A protein surface that mixes exposed hydrophobic side chains, backbone polar groups and charges poses a chemical problem: a binder has to cover the greasy parts while replacing the water it strips from the polar ones. The target here, a ferredoxin from Burkholderiales, presented such a surface to an antibody Fv. All structures and outcomes below were computed, and none was tested in the laboratory.

Target sequence: MYVILTSKPGQFRTEPVEGLRPLESFDYLFFGRCKARFVIAELEAECKVPVIDETPPEVVNHVPTKFLEKFETVALAREALRQLVREGDADVALVRT

Starting Fv: VH: EVKLHQSGAELVNPGASVKISCKAPGYSLSINFIEWVKQRPGHGLEWIGEIFPQYGYTNYNEKFKDKATFTADTSSNTAYMQLSSLTSDDSAVYYCAKKDGGYWGQGTTVTVSS VL: DIELTQSPSSMYASLGERVTITCKASQDIKKWLNWFQQKPGKSPKTLIYHATKLLDGVPSRFSGSGSGQDYSLIISSLEFEDMGIYYCLQDDTLPYTFGGGTKLELK

Computed backbone of the complex, before any changes:
């Protein structure tokens, strides 16, 4: 099973955690501005994702992986990310990193 | 054309609460901010705030911080807004939206009886 | 909060006329300005994002321009279906804010 981990610069970030194996990462660019970073990860064991609120005071929320949307394949997770990009729009991009 | 589906109209008593739902058939809500917007007749549009459903991360307009509460259920692909301590000023049409994608809900009319 | 001032607040126009609606921000919003159309009893419809980009399915008679603090929505040749209220929205800085709207009526 696979999950998508999201960070939005200036708002919140996720940090590495045991139980999730990162596979692919992407920057979501909107007119050259990075609005999000996504990581497709394999769920190796149920765990809690540390999600840090980047506004002061920085609060850490521990989000159980059992509540995250699950994908049966990496391809399905990529398709969910691809839906963020409008067809034929050159100013909005999902760039693999 | 409307790709977000909201719950139906509400007629409620002053002091009560109401919970509006917003579903996104064919889109994963979990990785998208969902915006909430208020429209009263003659008062234009007001941004209430937003939720990132994957993490329950919220940004509230300070004006609505004590009025609105956002939640989401990613397993049902549904976002919610609860309005509390209702008064006549809360009578309005409420929209959910994904504005970057141009998707708006059809609106939910809330009427607070006198 | 960033204030958006739309002008005019209302106007009458004839079919085929060129219509210009303006939105002035209280500070530089770096082209993070969106335009919406709302017809009576309907939800808003996004026309333009990032000041100049038409959404798919929006008629080409609509265009947007501007940068910094000054933005415009232009309808090159007014059609009957274009009647309604037009709003601008800035999404540069939280809290996001709307303009007061421009009501467009057939002369």
């Amino acid at each position: 099973m696979y999950v998508i981990l999201t960070s939005k610069p200036g708002q919140f970030r996720t940090e590495p955690v045991e139980g999730l194996r990162p596979l692919e990462s992407f920057d979501y660019l909107f007119f050259g501005r990075c609005k999000a970073r996504f990581v497709i990860a394999e769920l190796e064991a149920e765990c809690k994702v540390p999600v840090i609120d980047e506004t002061p005071p920085e609060v850490v929320n521990h989000v159980p992986t059992k509540f995250l949307e699950k994908f049966e394949t990496v391809a399905l997770a990529r398709e969910a990310l691809r839906q963020l990009v409008r067809e034929g729009d050159a100013d909005v991009a999902l760039v693999r990193t | 054309e409307v790709k977000l589906h909201q719950s139906g109209a509400e007629l409620v008593n002053p002091g009560a609460s109401v919970k509006i739902s917003c579903k996104a058939p064919g889109y994963s809500l979990s990785i998208n901010f969902i915006e909430w917007v208020k429209q009263r007749p003659g008062h234009g549009l007001e941004w209430i705030g937003e939720i990132f459903p994957q993490y329950g991360y919220t940004n509230y307009n300070e004006k609505f911080k004590d009025k609105a509460t956002f939640t989401a259920d990613t397993s049902s692909n549904t976002a919610y807004m609860q309005l509390s301590s209702l008064t006549s000023d809360d009578s309005a049409v409420y929209y959910c939206a994904k504005k970057d994608g141009g998707y708006w809900g059809q609106g939910t009319t809330v009427t607070v009886s006198s | 909060d960033i204030e958006l001032t739309q002008s005019p607040s209302s106007m009458y126009a004839s079919l085929g006329e060129r219509v210009t609606i303006t939105c002035k921000a209280s500070q530089d919003i770096k082209k993070w300005l969106n335009w919406f159309q709302q017809k009576p009893g309907k939800s808003p419809k996004t026309l333009i994002y990032h000041a100049t980009k038409l959404l798919d399915g929006v008629p080409s008679r609509f265009s947007g321009s501007g940068s910094g603090q000054d933005y415009s929505l232009i309808i090159s040749s007014l059609e009957f279906e274009d009647m309604g209220i037009y709003y601008c929205l800035q999404d540069d800085t939280l809290p996001y804010t709307f303009g007061g709207g421009t009501k467009l009526e057939l002369k």

Numbering runs sequentially along each chain, not by an antibody scheme, and binder residues are marked heavy or light. Each candidate was made from the incumbent, the best design up to that point, and compared with it. Mutations were carried forward only when a candidate became the incumbent.

The first candidate, heavy S30K with heavy Q54I, was predicted to impair binding greatly. In CDR-H1, heavy Ser30 had hydrogen-bonded to target Glu69. In CDR-H2, heavy Gln54 had hydrogen-bonded to target Thr6 and the Ile4 backbone, which an isoleucine side chain cannot do. The candidate could not be placed reliably on the target, and neither mutation could be blamed separately.

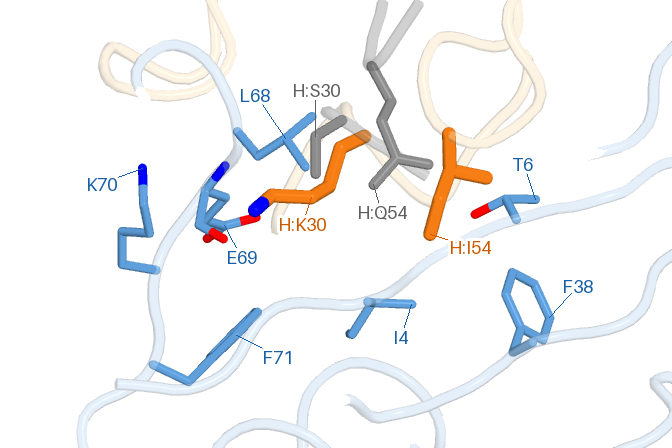
Heavy Q54I and S30K are laid onto the incumbent's pose near target Ile4, Thr6 and Glu69, with old side chains gray, new ones orange and target residues blue. Here and below, any dashes link polar atoms that lie close in one sampled model; the discussion ignores those that don't recur across predictions.

Heavy Y55Q with heavy Y57L was also predicted to impair binding severely. Both tyrosines belonged to CDR-H2. Heavy Tyr55 had nestled among the target's strand residues Thr6, Phe12, Thr14, Val51 and Val63, hydrogen-bonding to the Thr6 backbone. Heavy Tyr57 had covered target Gln11 and Phe12 and bonded to the Gln11 backbone. No dependable pose emerged, perhaps because neither replacement combined a broad ring with a polar tip.

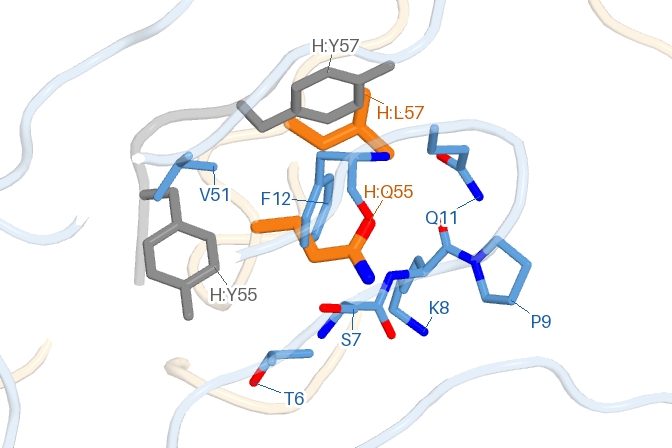
Heavy Y55Q and Y57L are overlaid on the incumbent's pose beside target Thr6, Gln11, Phe12 and Val51.

For heavy G26D with heavy Y57D, the prediction was a large impairment of binding. Heavy Gly26 in CDR-H1 had made no stable contact, whereas heavy Tyr57 had lain against target Gln11 and Phe12. Losing that ring and adding negative charge were both plausible costs, but the new geometry was too uncertain to interpret.

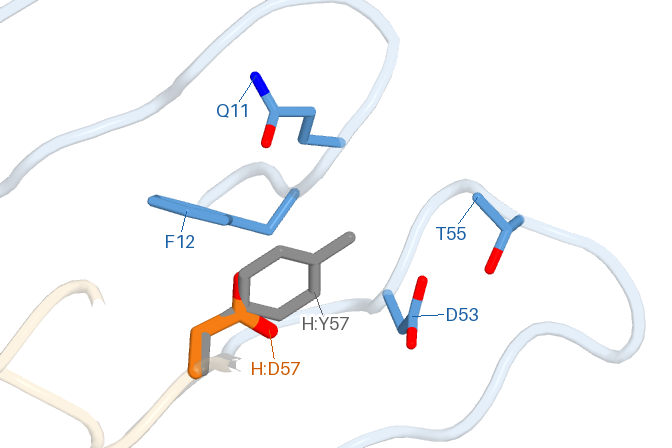
Heavy Y57D is superimposed on the incumbent's pose near target Gln11, Phe12 and Asp53.

Heavy S28V, alone in CDR-H1, was predicted to impair binding. The serine had hydrogen-bonded to target Glu69, and valine, lacking a hydroxyl, found no lasting partner. Heavy Phe33 gained contact with target Phe12, but this apparently did not repay the lost bond.

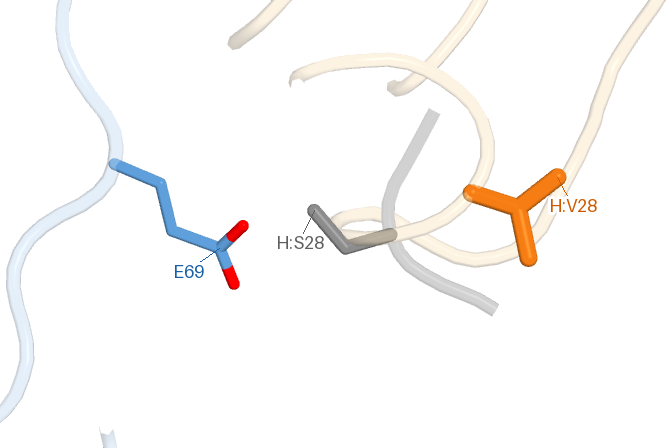
Heavy S28V is shown beside target Glu69.

Pairing heavy S28K with light H50W was predicted to impair binding sharply. The pair removed the serine's hydroxyl near target Glu69 and enlarged a CDR-L2 ring that had rested on target Phe31. Lysine near glutamate might look attractive, but no trustworthy pose supported a salt bridge, and either mutation could have been responsible.

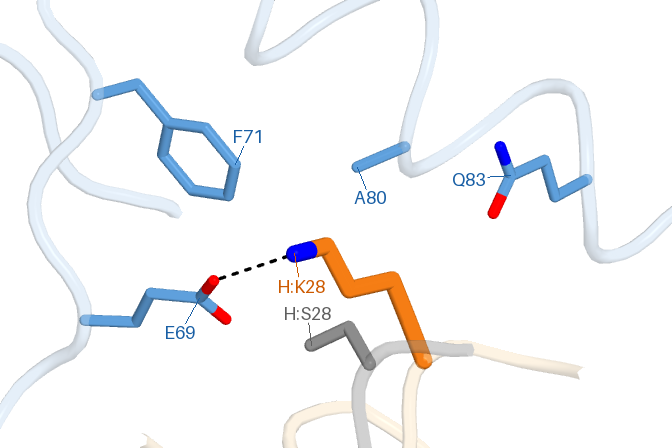
Heavy S28K is shown with target Glu69, Phe71, Ala80 and Gln83.

Heavy I31T with light D56E was predicted to impair binding. Heavy Ile31 in CDR-H1 had leaned on the target's helical Leu84; the more polar threonine met target Phe38 instead, and the pose shifted. Light Glu56 in CDR-L2 gained a backbone hydrogen bond with target Asp89. However, heavy Ser30 lost its bond to target Glu69, light Tyr49 its bond to target Asp89, and light Lys53 its salt bridge to target Asp91. The rearrangement seemed to cost more than it gained.

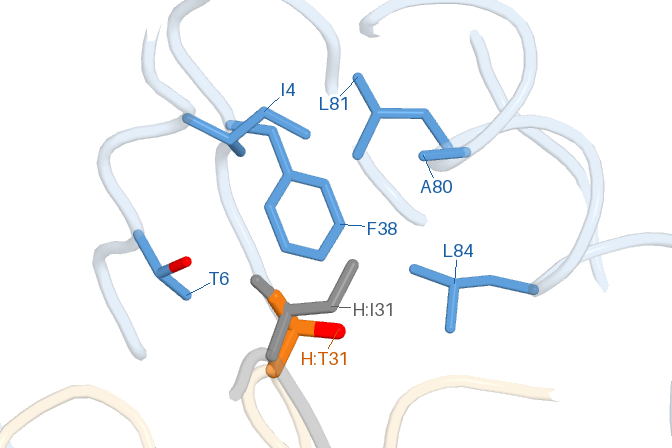
Heavy I31T is shown among target Ile4, Phe38 and Leu84.

A candidate bearing heavy S28D and heavy Y57L was predicted to impair binding greatly. Aspartate put a negative charge where serine had bonded to the acidic target Glu69, and leucine could not reproduce tyrosine's bond to the target Gln11 backbone. Without a credible pose, both explanations remained inferences.

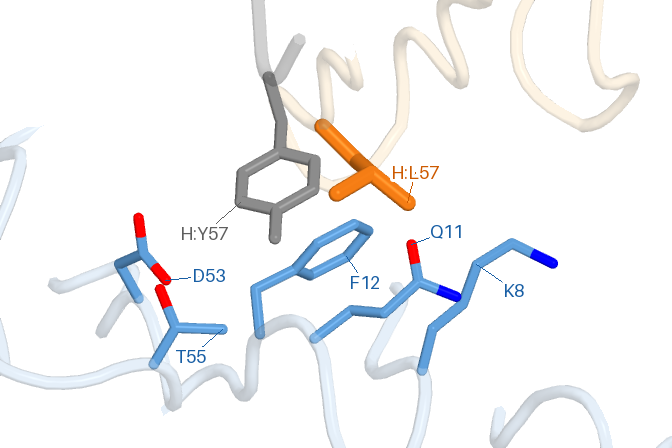
Heavy Y57L is laid onto the incumbent's pose near target Lys8, Gln11 and Phe12.

With heavy Y55L and light H50L, binding was predicted to be severely impaired. Leucines replaced both the tyrosine set against the target's strands and the histidine on target Phe31, and the complex had no well-defined arrangement. Hydrophobicity alone was probably no substitute for a flat, partly polar side chain at one or both positions.

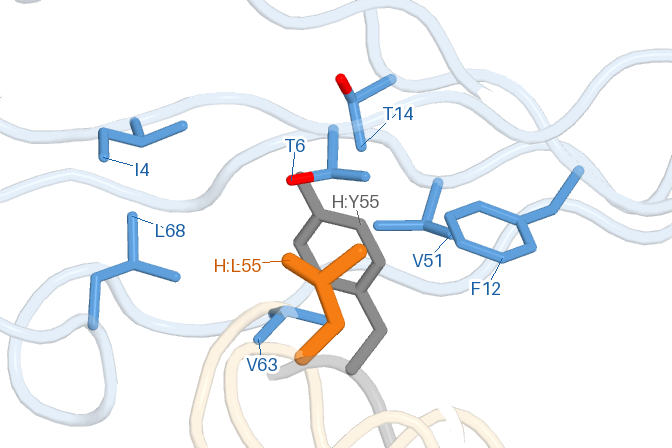
Heavy Y55L is shown among target Thr6, Phe12, Thr14, Val51 and Val63.

Heavy F52M with light L55I was predicted to leave binding about the same, so the incumbent stayed. In CDR-H2, methionine kept phenylalanine's contacts with target Thr6 and Phe12 but not Lys8, and heavy Phe33 lost contact with target Gln11. Light residue 55 in CDR-L2 only grazed target Arg86 in either form. A flexible hydrophobic chain seemed able to do most of this ring's work.

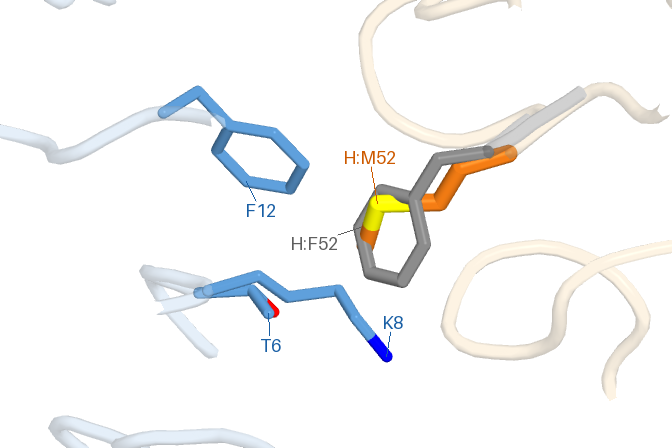
Heavy F52M is shown against target Thr6, Lys8 and Phe12.

Heavy Q54L together with heavy Y57Q was predicted to impair binding by a wide margin. Leucine lacked the amide that had bonded to target Ile4 and Thr6, while glutamine lacked the ring that had covered target Gln11 and Phe12. The pose was unresolved, but the result suggested that CDR-H2 needed its polar and nonpolar groups in particular places.

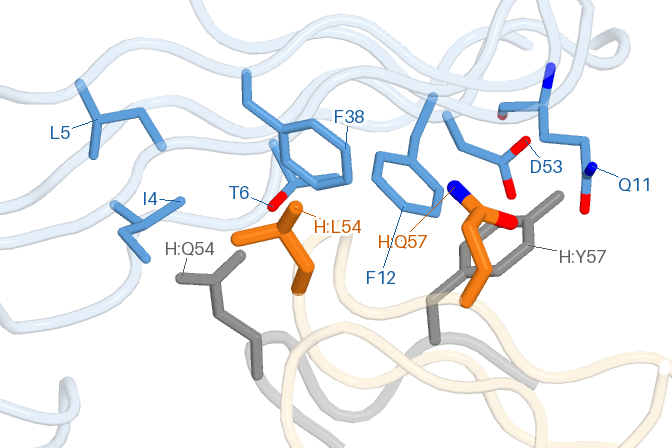
Heavy Q54L and Y57Q are overlaid on the incumbent's pose near target Ile4, Thr6, Gln11 and Phe12.

Heavy I31L with light L55M was predicted to improve binding, and this candidate became the incumbent. Heavy Leu31 retained isoleucine's contact with target Leu84 and also reached Ile4 and Phe38. Moving the side chain's branch outward by one carbon may have fitted this hydrophobic patch better. Light Met55 made no persistent contact, which made the heavy mutation the likelier cause, although neither was tested alone.

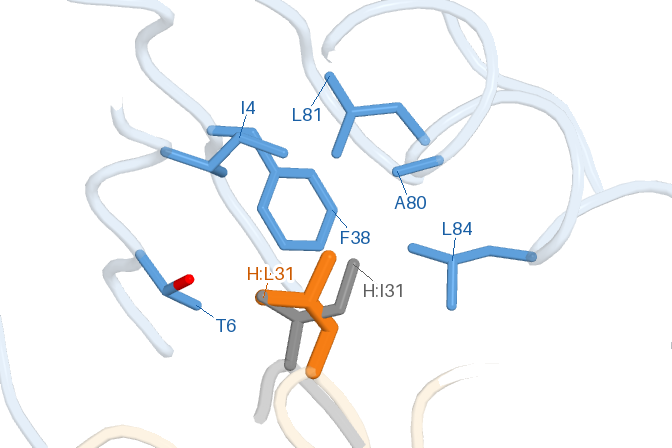
Heavy I31L is shown among target Ile4, Phe38 and Leu84.

Combining heavy L31V with heavy Q54K was predicted to impair binding greatly. Valine shortened the side chain that had spanned target Ile4, Phe38 and Leu84, and lysine put a charge where a neutral amide had bonded to the target strand. Either could have been costly, and no reliable pose was available to distinguish them.

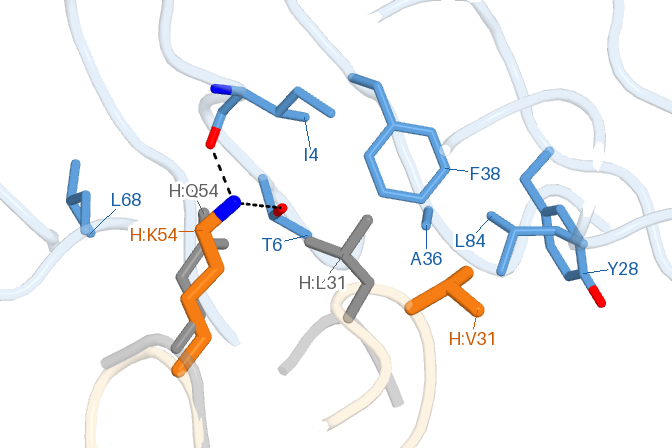
Heavy L31V and Q54K are shown with target Ile4, Thr6, Phe38 and Leu84.

Heavy Y57D, this time by itself, was predicted to impair binding. Aspartate still touched target Phe12 but gave up tyrosine's packing against target Gln11 and Asp53, as well as its bond to the Gln11 backbone. Repulsion from Asp53 may have added to the cost, and a new hydrogen bond from heavy Tyr55 to target Thr14 did not compensate.

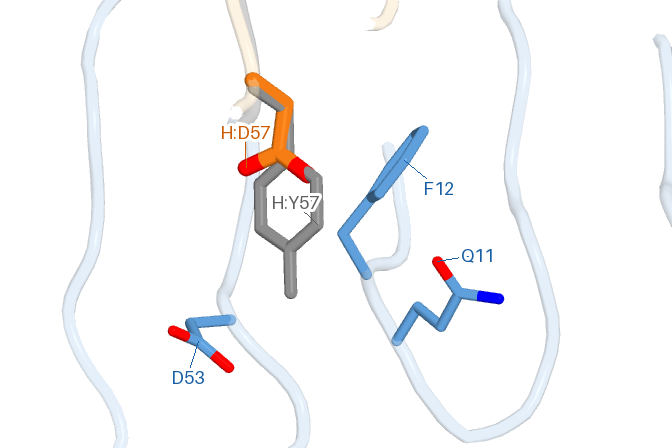
Heavy Y57D is shown beside target Gln11, Phe12 and Asp53.

The single mutation heavy N32H was predicted to improve binding and passed into the incumbent. Asparagine at this CDR-H1 position had only brushed target Leu84, whereas histidine settled against it. The ring probably extended the coverage provided by heavy Leu31 while remaining polar enough to tolerate water.

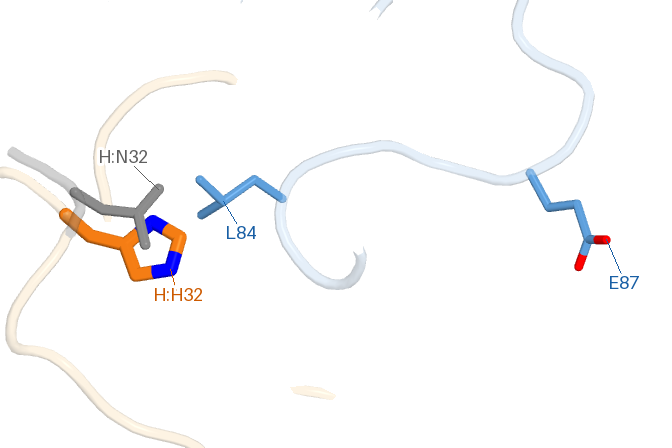
Heavy N32H is shown with target Leu84 and Glu87.

Heavy F33M with light W32F was predicted to improve binding, and both were carried forward. Heavy Met33 in CDR-H1 kept contact with target Lys8 but released Gln11 and Phe12. Light Phe32 in CDR-L1 lay against target Phe30 and Arg33, where the incumbent's tryptophan had engaged only Phe30. Heavy Glu50 gained a hydrogen bond to target Gln11, and heavy Gln54 traded its bond to target Thr6 for one to the Glu69 backbone. On the other hand, heavy Tyr57 lost its bond to target Gln11 and its contact with Asp53, and light Lys30 came near the like-charged target Arg33. These mixed changes did not clearly explain the gain or assign it to either mutation.

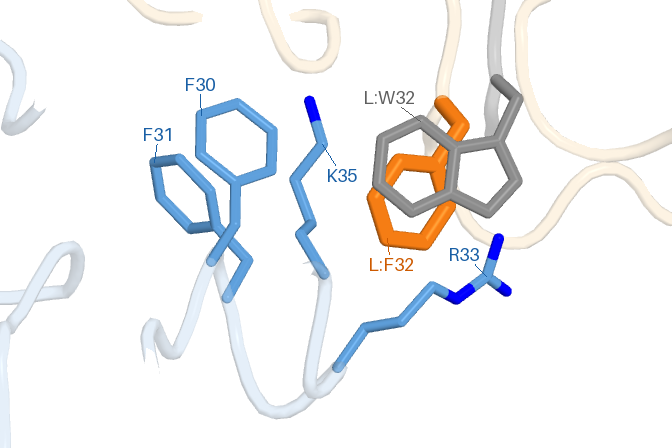
Light W32F is shown with target Phe30, Phe31, Arg33 and Lys35.

Light D91H, in CDR-L3, was predicted to impair binding and was not kept. Aspartate had only skimmed target Arg33, and histidine made similarly marginal contact with target Phe30 and Lys35. Heavy Gln54 switched its bond from target Glu69 back to Thr6, and heavy Tyr57 regained its bond to target Gln11, but heavy Asp100 lost a backbone hydrogen bond with target Arg86. Removing a negative charge near basic residues may have mattered, though the direct contacts offered little explanation.

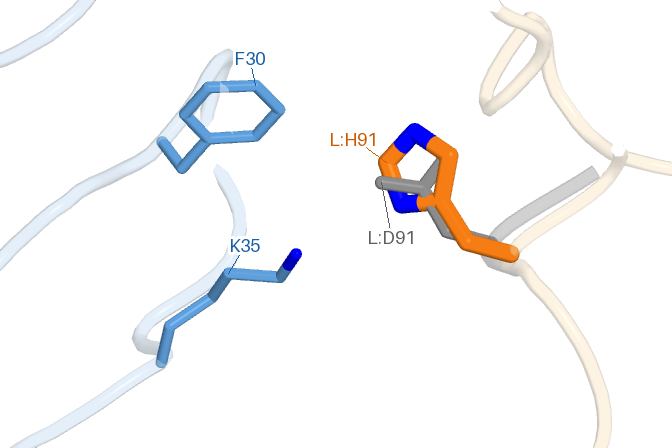
Light D91H is shown near target Phe30 and Lys35.

The best design overall therefore carried heavy I31L, N32H and F33M with light W32F and L55M. It was predicted to bind far better than the starting Fv, and its interface was modelled with confidence.

Final Fv: VH: EVKLHQSGAELVNPGASVKISCKAPGYSLSLHMIEWVKQRPGHGLEWIGEIFPQYGYTNYNEKFKDKATFTADTSSNTAYMQLSSLTSDDSAVYYCAKKDGGYWGQGTTVTVSS VL: DIELTQSPSSMYASLGERVTITCKASQDIKKFLNWFQQKPGKSPKTLIYHATKLMDGVPSRFSGSGSGQDYSLIISSLEFEDMGIYYCLQDDTLPYTFGGGTKLELK

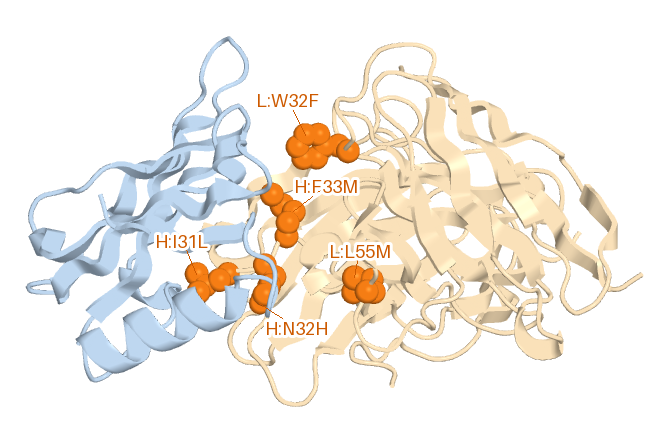
The whole final complex is shown with the target pale blue, the binder pale orange and the side chains that differ from the start as orange spheres.

Against this target's strands, the predictions favored a CDR-H2 with tyrosines at heavy 55 and 57 and a neutral, hydrogen-bonding glutamine at heavy 54, although only heavy 57 was tested alone. Heavy 52 accepted phenylalanine or methionine. In CDR-H1, they favored serine at heavy 28 for target Glu69, with leucine at heavy 31 and histidine at heavy 32 to cover target Leu84. Methionine at heavy 33 and phenylalanine at light 32 were favored as a pair. The rest of the modelled interface set the rings of light Phe32, Tyr49 and His50 against the target's Phe30 and Phe31 patch, and paired heavy Asp100 with target Lys35 and light Asp92 with target Arg33.

The predictions argued against replacing the CDR-H2 tyrosines with smaller residues, losing the hydroxyl at heavy 28, or exchanging the acid at light 91 for histidine. On the weaker evidence of paired mutations, they also disfavored aliphatic or positive side chains at heavy 54, short branched ones at heavy 31, and replacement of light His50.